# Nanobody variants against a Myxococcota OmpR/PhoB-type domain-containing protein

Target sequence: MSYRDAHLCVSSGREPRVHDAPPPRLVIAAGAEWFQVGAQPRVILETRVPLRRLLIALGELKLHSPEAVLPVTAAFEAGWPGERASPAAAAMRVYTAVHSLRRFGLRGLLVRRRRGYVLDIDVHFAANESQFPPAVPSPLDAPYEDIARSA

Starting nanobody (numbered sequentially, like the target): QVQLQESGGGLVQAGGSLRLSCAASGQPISNYIMGWFRQAPGKEREFVALIGALIGFAYYADSVQGRFTISRDNAETTVYLQMNSLKPEDTAVYYCAARDVFDYTGDKSFQYWGQGTQVTVSS

Predicted structure:
Amino acid sequence: MSYRDAHLCVSSGREPRVHDAPPPRLVIAAGAEWFQVGAQPRVILETRVPLRRLLIALGELKLHSPEAVLPVTAAFEAGWPGERASPAAAAMRVYTAVHSLRRFGLRGLLVRRRRGYVLDIDVHFAANESQFPPAVPSPLDAPYEDIARSA
Amino acid sequence: QVQLQESGGGLVQAGGSLRLSCAASGQPISNYIMGWFRQAPGKEREFVALIGALIGFAYYADSVQGRFTISRDNAETTVYLQMNSLKPEDTAVYYCAARDVFDYTGDKSFQYWGQGTQVTVSS
């Protein structure tokens, strides 16, 4: 039905369009005041500074070392700069922060690997956010990949 | 366009220290994730350290953790790699690299690279 579908037959020599929708992505504000998974509503983190810092560290690591994981010790340093804690206390802070980020919308996307954490999703940082985005509900929505995964 | 030039390499005795500098020109590097990589003869280039653009997060390869420190200056035109407790295994050409944290054109590799500076650690 669509002329784009007529061009989709790439196996016969075209690349179209239907464009397969690109995979979902995680967009993070430059200060991580908010993040957005695919087409889902933005999630506001504004006052949760350790979560924002941790998300930024995870995101920056994903951008240039997508196979690297953020070790628990580095996650603690990112989220709580200059603080000291025993290894066990530092780990508990990280685990609690990771749990919170998962509950806010990164369940299934913020994953544990052998030695730490990684974002299992493409990451973009938003450069030009000049105003506070309106919060649109629903931390209850499962991560929705309509645009990102199908796009 | 960013141009990167490394300096500070040289010959040093094992156990010694060196500080590498990476000077950026063309534009400020404040929005760039900066990294150091190295390549020893006959080996593939390997990651050494990076420093994030947004919160200054630093991340290190296991082989240098605790010995090397990456930093950037307040004017955000120069990135440093302080290398302490050097070992012969650290002998390599060291490269500085940059990636714009906000530029997503589909390629996730570092976009700009310096020419390299030789570090030789004698026993």

All structures and outcomes were computed, and none was confirmed by experiment.

## CDR2 and the CDR3 aromatics

The swap L50D in CDR2 was computed to be strongly unfavorable. The leucine had packed against target H64, whereas the variant could not be placed on the target with confidence. Burying a charge at a nonpolar contact was probably costly.

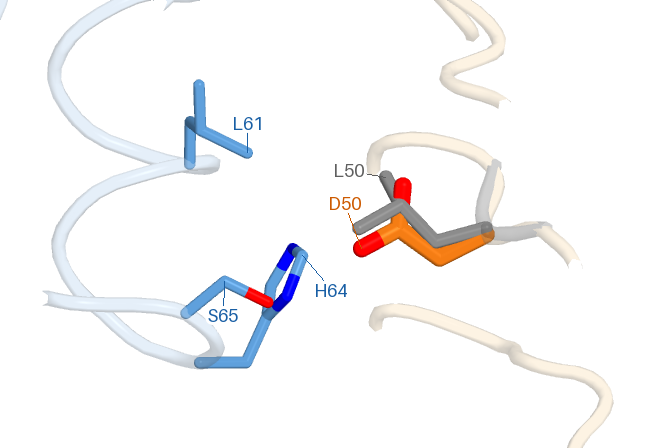
L50D overlaid on the earlier pose near target L61, H64 and S65, with the old side chain gray, the new one orange and target residues blue. Only one of the repeated predictions is pictured each time, with dashes for its possible hydrogen bonds; a bond that most other predictions lack is treated as absent in the text.

F102L in CDR3 was a large predicted loss. The phenylalanine had covered target A30, F125, A126 and A127. Leucine reached only F125 and A127, and the pose shifted, suggesting that this patch needed a broad, flat ring.

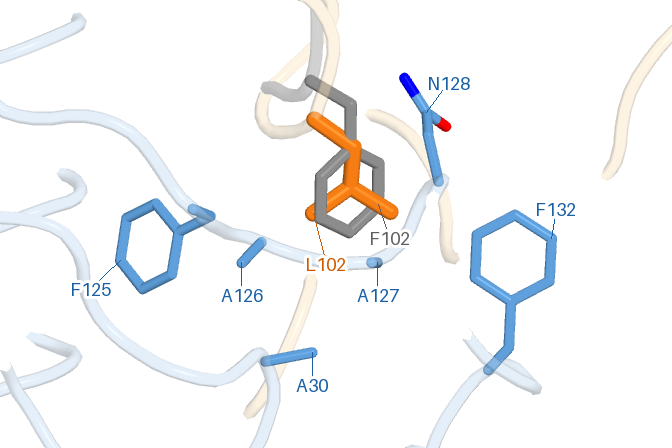
F102L beside target A30, F125, A126 and A127.

Y104F was expected to hurt badly. The tyrosine had rested on target H124, and without its hydroxyl no reliable pose emerged. That packing contact alone did not explain so large an effect.

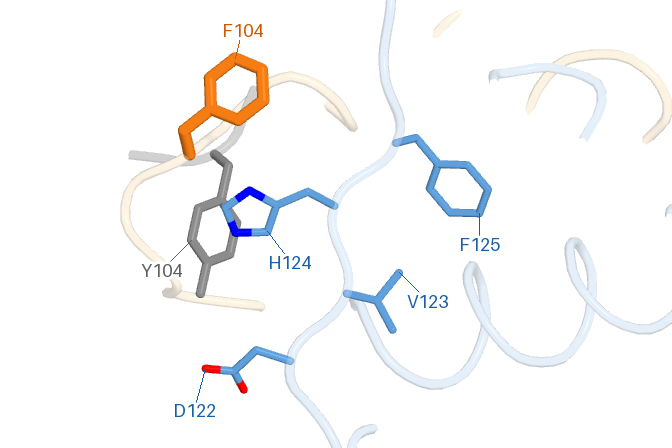
Y104F overlaid on the earlier pose near target H124 and F125.

L54R made essentially no predicted difference and was not kept. The leucine had touched target A30, I56, E60 and F125. Arginine retained only the I56 packing and the backbone hydrogen bond to E60, so the backbone may have mattered more here than the side chain.

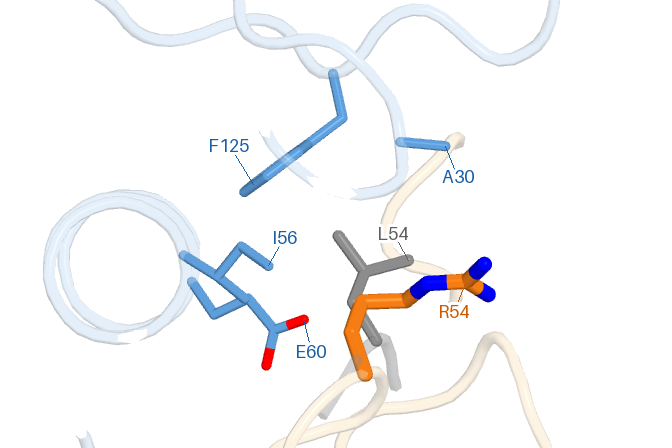
L54R among target A30, I56, E60 and F125.

By the model, F102G was far less likely to bind. It removed the side chain that had covered target A30 and F125 through A127, and the binding arrangement became uncertain. Like the leucine variant, it pointed to a need for the ring.

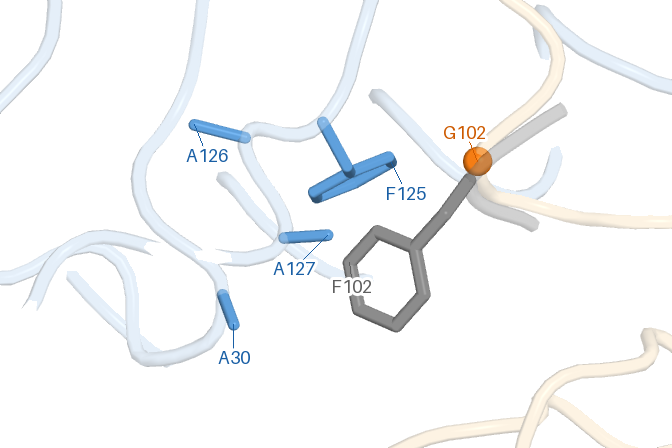
F102G overlaid on the earlier pose by target A30, F125, A126 and A127.

## Positions across the three loops

D107G in CDR3 was a predicted gain, and the variant replaced the starting design as the current lead. Neither residue touched the target consistently, but the binder's framework residue F37 gained packing on target H64. The benefit was probably indirect, perhaps through greater loop freedom or removal of the charge.

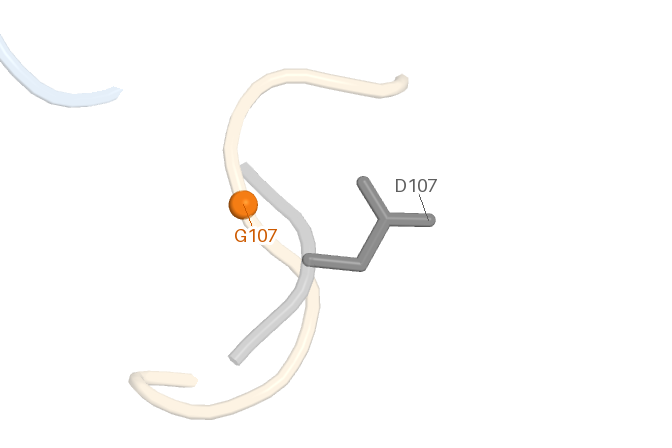
D107G, with no target residue near enough to be drawn.

A53G was computed to be unfavorable. Its backbone hydrogen bond to target E60 survived, although binder V101 lost contact with that glutamate. The alanine methyl may have helped hold CDR2 in shape.

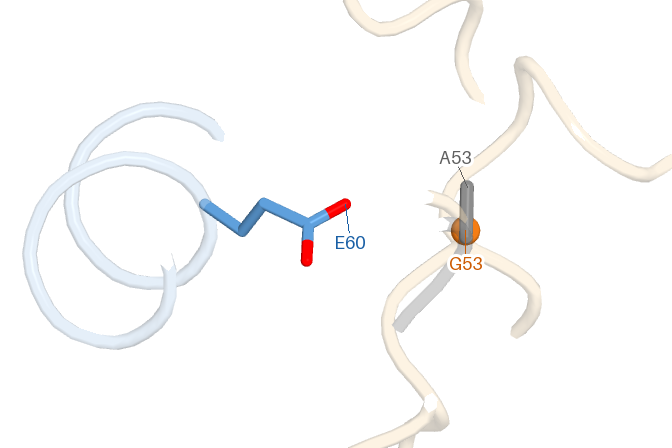
A53G next to target E60.

Y104R brought a large predicted loss. In the current lead, the tyrosine packed on target H124 and Q131, while arginine found no stable partner. The pose moved, separating binder L54 from target A30 and binder F57 from target L70. The ring may have been steadying this version of the interface.

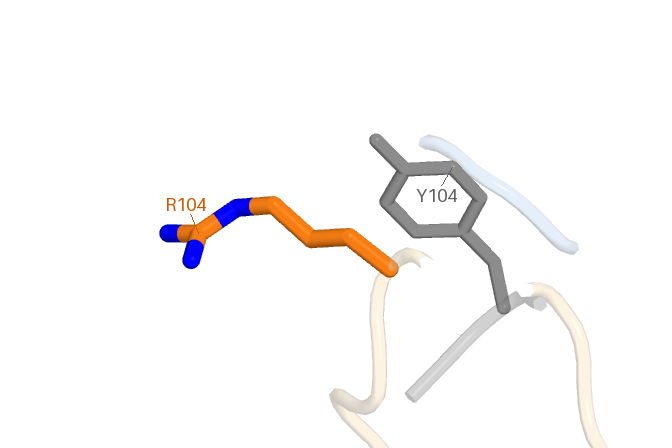
Y104R, with the old binder overlaid on the new pose and no target residue near enough to be drawn.

I33W in CDR1 was expected to hurt substantially. Tryptophan kept the isoleucine's packing on target E60 and L63 and added a hydrogen bond to E60. However, the binder shifted, and its F37, L54 and F57 lost contact with target H64, A30 and A57, respectively. The indole was probably too bulky for the site.

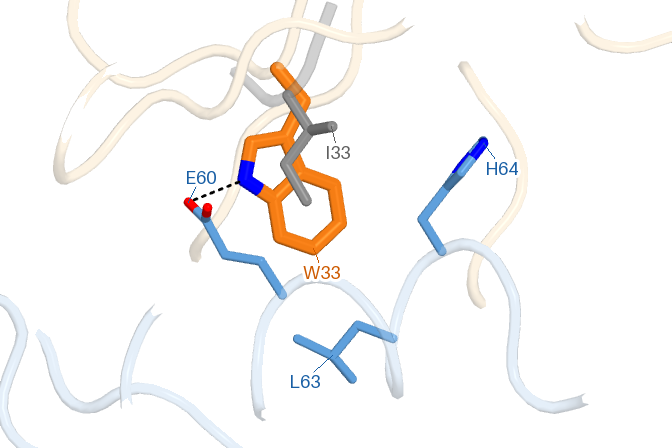
I33W beside target E60, L63 and H64.

## CDR3 around target L63 to P66

S109G was computed to be favorable and was carried forward alongside D107G. The serine had made no lasting contact, whereas glycine brushed target L63 and H64. Binder Y104 also gained a hydrogen bond to the backbone of target F125. Removing the side chain may have let CDR3 settle closer.

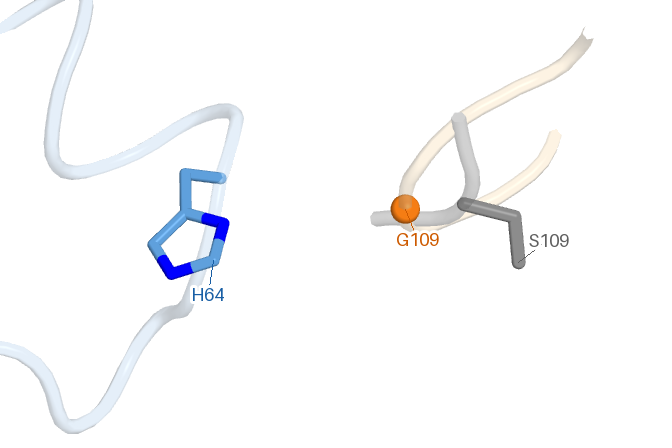
S109G near target H64.

F110Y was expected to help, and it too joined the current lead. Tyrosine preserved the ring's packing on target H64 and added a hydrogen bond to it, the likely source of the gain. Histidine can both pack against a ring and pair with a hydroxyl. Meanwhile, binder F57 exchanged contacts with target L70 and A74 for one with E60.

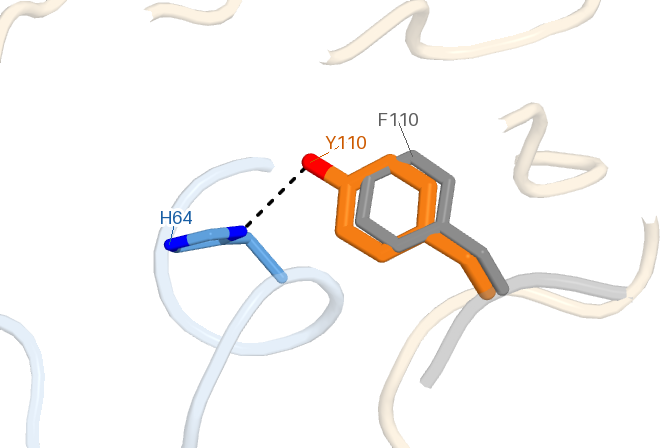
F110Y against target H64.

K108R was computed to be neutral, so the lysine stayed. Both side chains packed on target P66 and formed a salt bridge with target D122. Arginine also brought its positive charge near target K62, which may have offset any advantage.

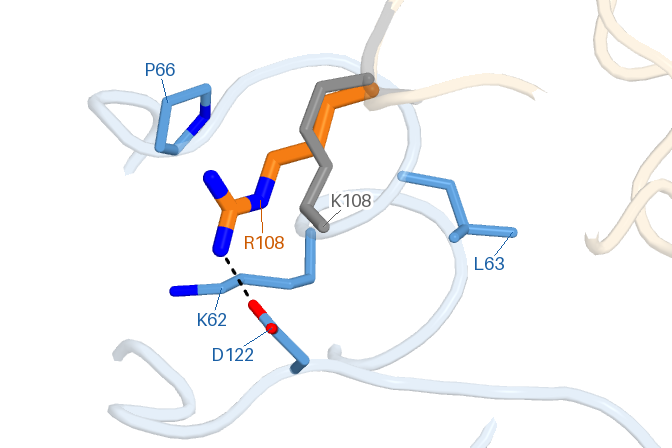
K108R among target K62, L63, P66 and D122.

## The target's helical face and F125 strand

By the model, I55W was about as likely to bind as the current lead, and it was set aside. Tryptophan retained the packing on target R53 and I56, reached A78 and hydrogen-bonded to the R53 backbone. Binder Y59 lost its contact with target P71. The site apparently had room for a larger residue without rewarding it.

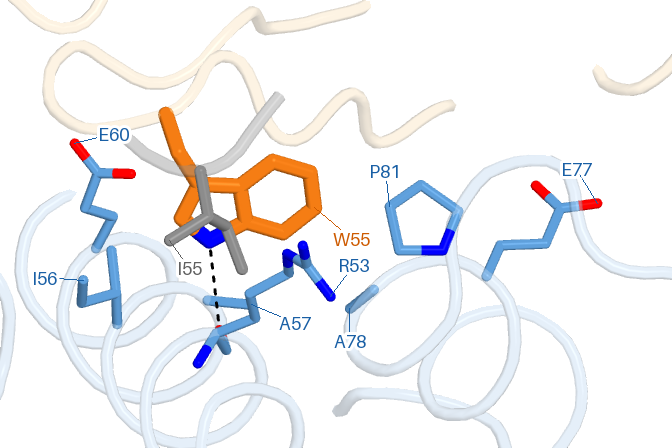
I55W near target R53, I56 and A78.

Y104R, now made on the lead carrying S109G and F110Y, produced no appreciable predicted change and was not adopted. The tyrosine's hydrogen bond to the target F125 backbone and packing on F132 gave way to packing on Q131, with the new charge near target R25. Binder K108 lost target P66, and binder G109 lost a backbone hydrogen bond to target L63. These contacts did not explain why a previously damaging swap was tolerated, though the intervening swaps may have made the interface less dependent on Y104.

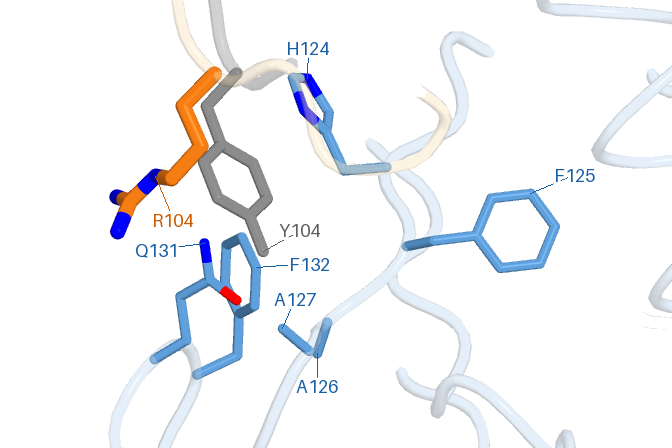
Y104R near target F125, Q131 and F132.

L54Q was neither a predicted gain nor a loss, and leucine was retained. Glutamine gave up packing on target A30 and E60 but kept I56 and F125, and it added hydrogen bonds to E60 and the target G31 backbone. As with arginine, the backbone bond to E60 persisted, consistent with a position tolerant of different side chains.

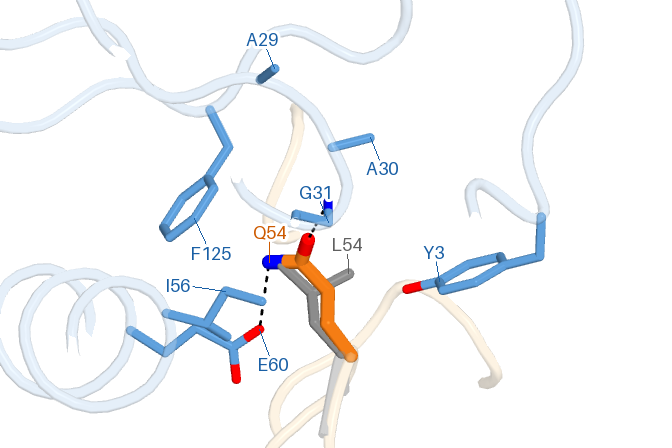
L54Q near target G31, I56, E60 and F125, with the old binder overlaid on the new pose.

F57W was expected neither to help nor to hurt, leaving the current lead unchanged. The phenylalanine had packed on target A57 and E60. Tryptophan also reached L61, L70 and A78 and hydrogen-bonded to E60, but binder F37 lost target H64. More local contact did not yield a better predicted interface.

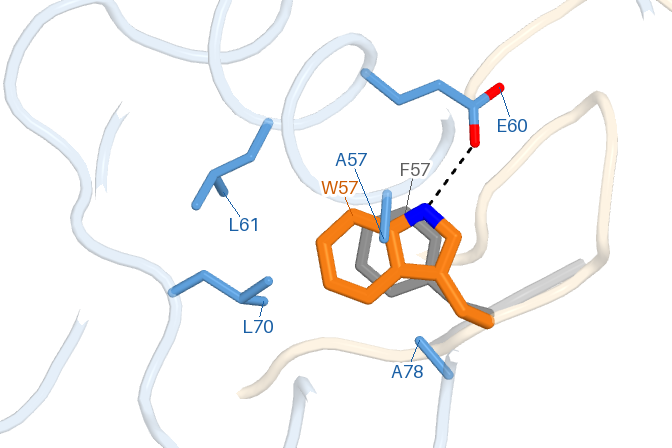
F57W among target A57, E60, L61, L70 and A78.

The computed effect of F102Y was negligible, and it was not carried forward. Tyrosine covered the same target A30 and F125 through A127 patch as phenylalanine. Set against the leucine and glycine variants, this suggested that the ring was the important feature and the hydroxyl was merely tolerated.

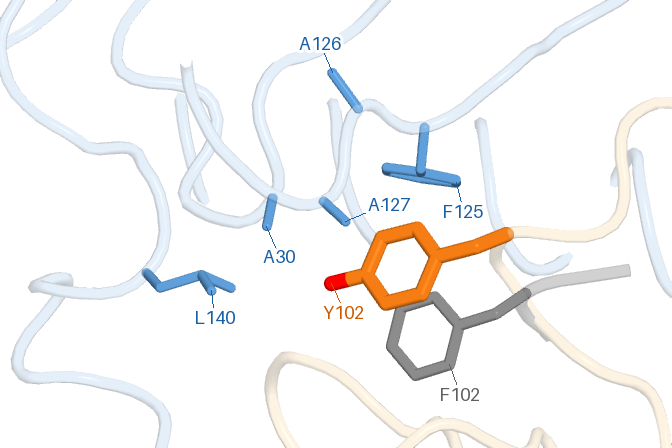
F102Y against target A30, F125, A126 and A127.

## The overall interface

The best design combined D107G, S109G and F110Y. It had a confidently modelled interface and was predicted to be far more likely to bind than the starting nanobody.

Final sequence: QVQLQESGGGLVQAGGSLRLSCAASGQPISNYIMGWFRQAPGKEREFVALIGALIGFAYYADSVQGRFTISRDNAETTVYLQMNSLKPEDTAVYYCAARDVFDYTGGKGYQYWGQGTQVTVSS

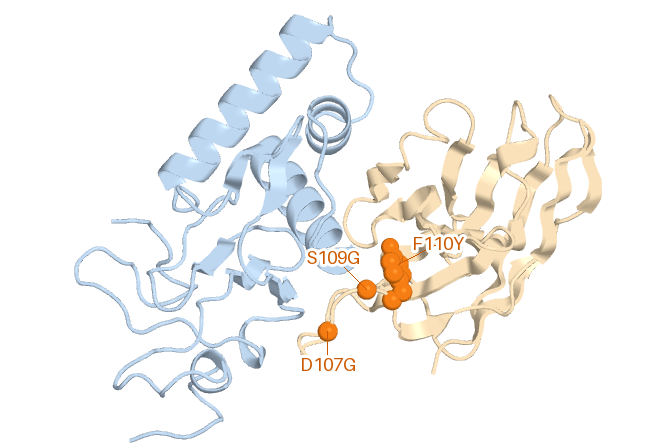
The whole final complex, with the target pale blue, the binder pale orange and the side chains that differ from the start as orange spheres.

The predictions favored a binder that gripped both the target helix bearing E60, L63 and H64 and the strand around F125. Target H64 was met by binder F37, F47, L50 and Y110, with a nonpolar residue preferred at 50 and a hydrogen-bonding ring at 110. Target E60 took backbone hydrogen bonds from binder A53 and L54, with I33 packed alongside. The target patch of A30 and F125 through A127 called for an aromatic residue, F or Y, at binder 102.

Glycine was favored at binder 107 and 109, and tyrosine was the safest choice at 104, although its importance depended on the surrounding design. Either K or R at 108 paired with target D122. Binder Y59 hydrogen-bonded to the target V69 backbone but was never varied. Positions 54, 55 and 57 accepted the polar or larger side chains tried there without predicted benefit.

The predictions argued against aspartate at binder 50, tryptophan at 33, glycine at 53, loss of the ring at 102 and, at least in the earlier designs, replacing the tyrosine at 104.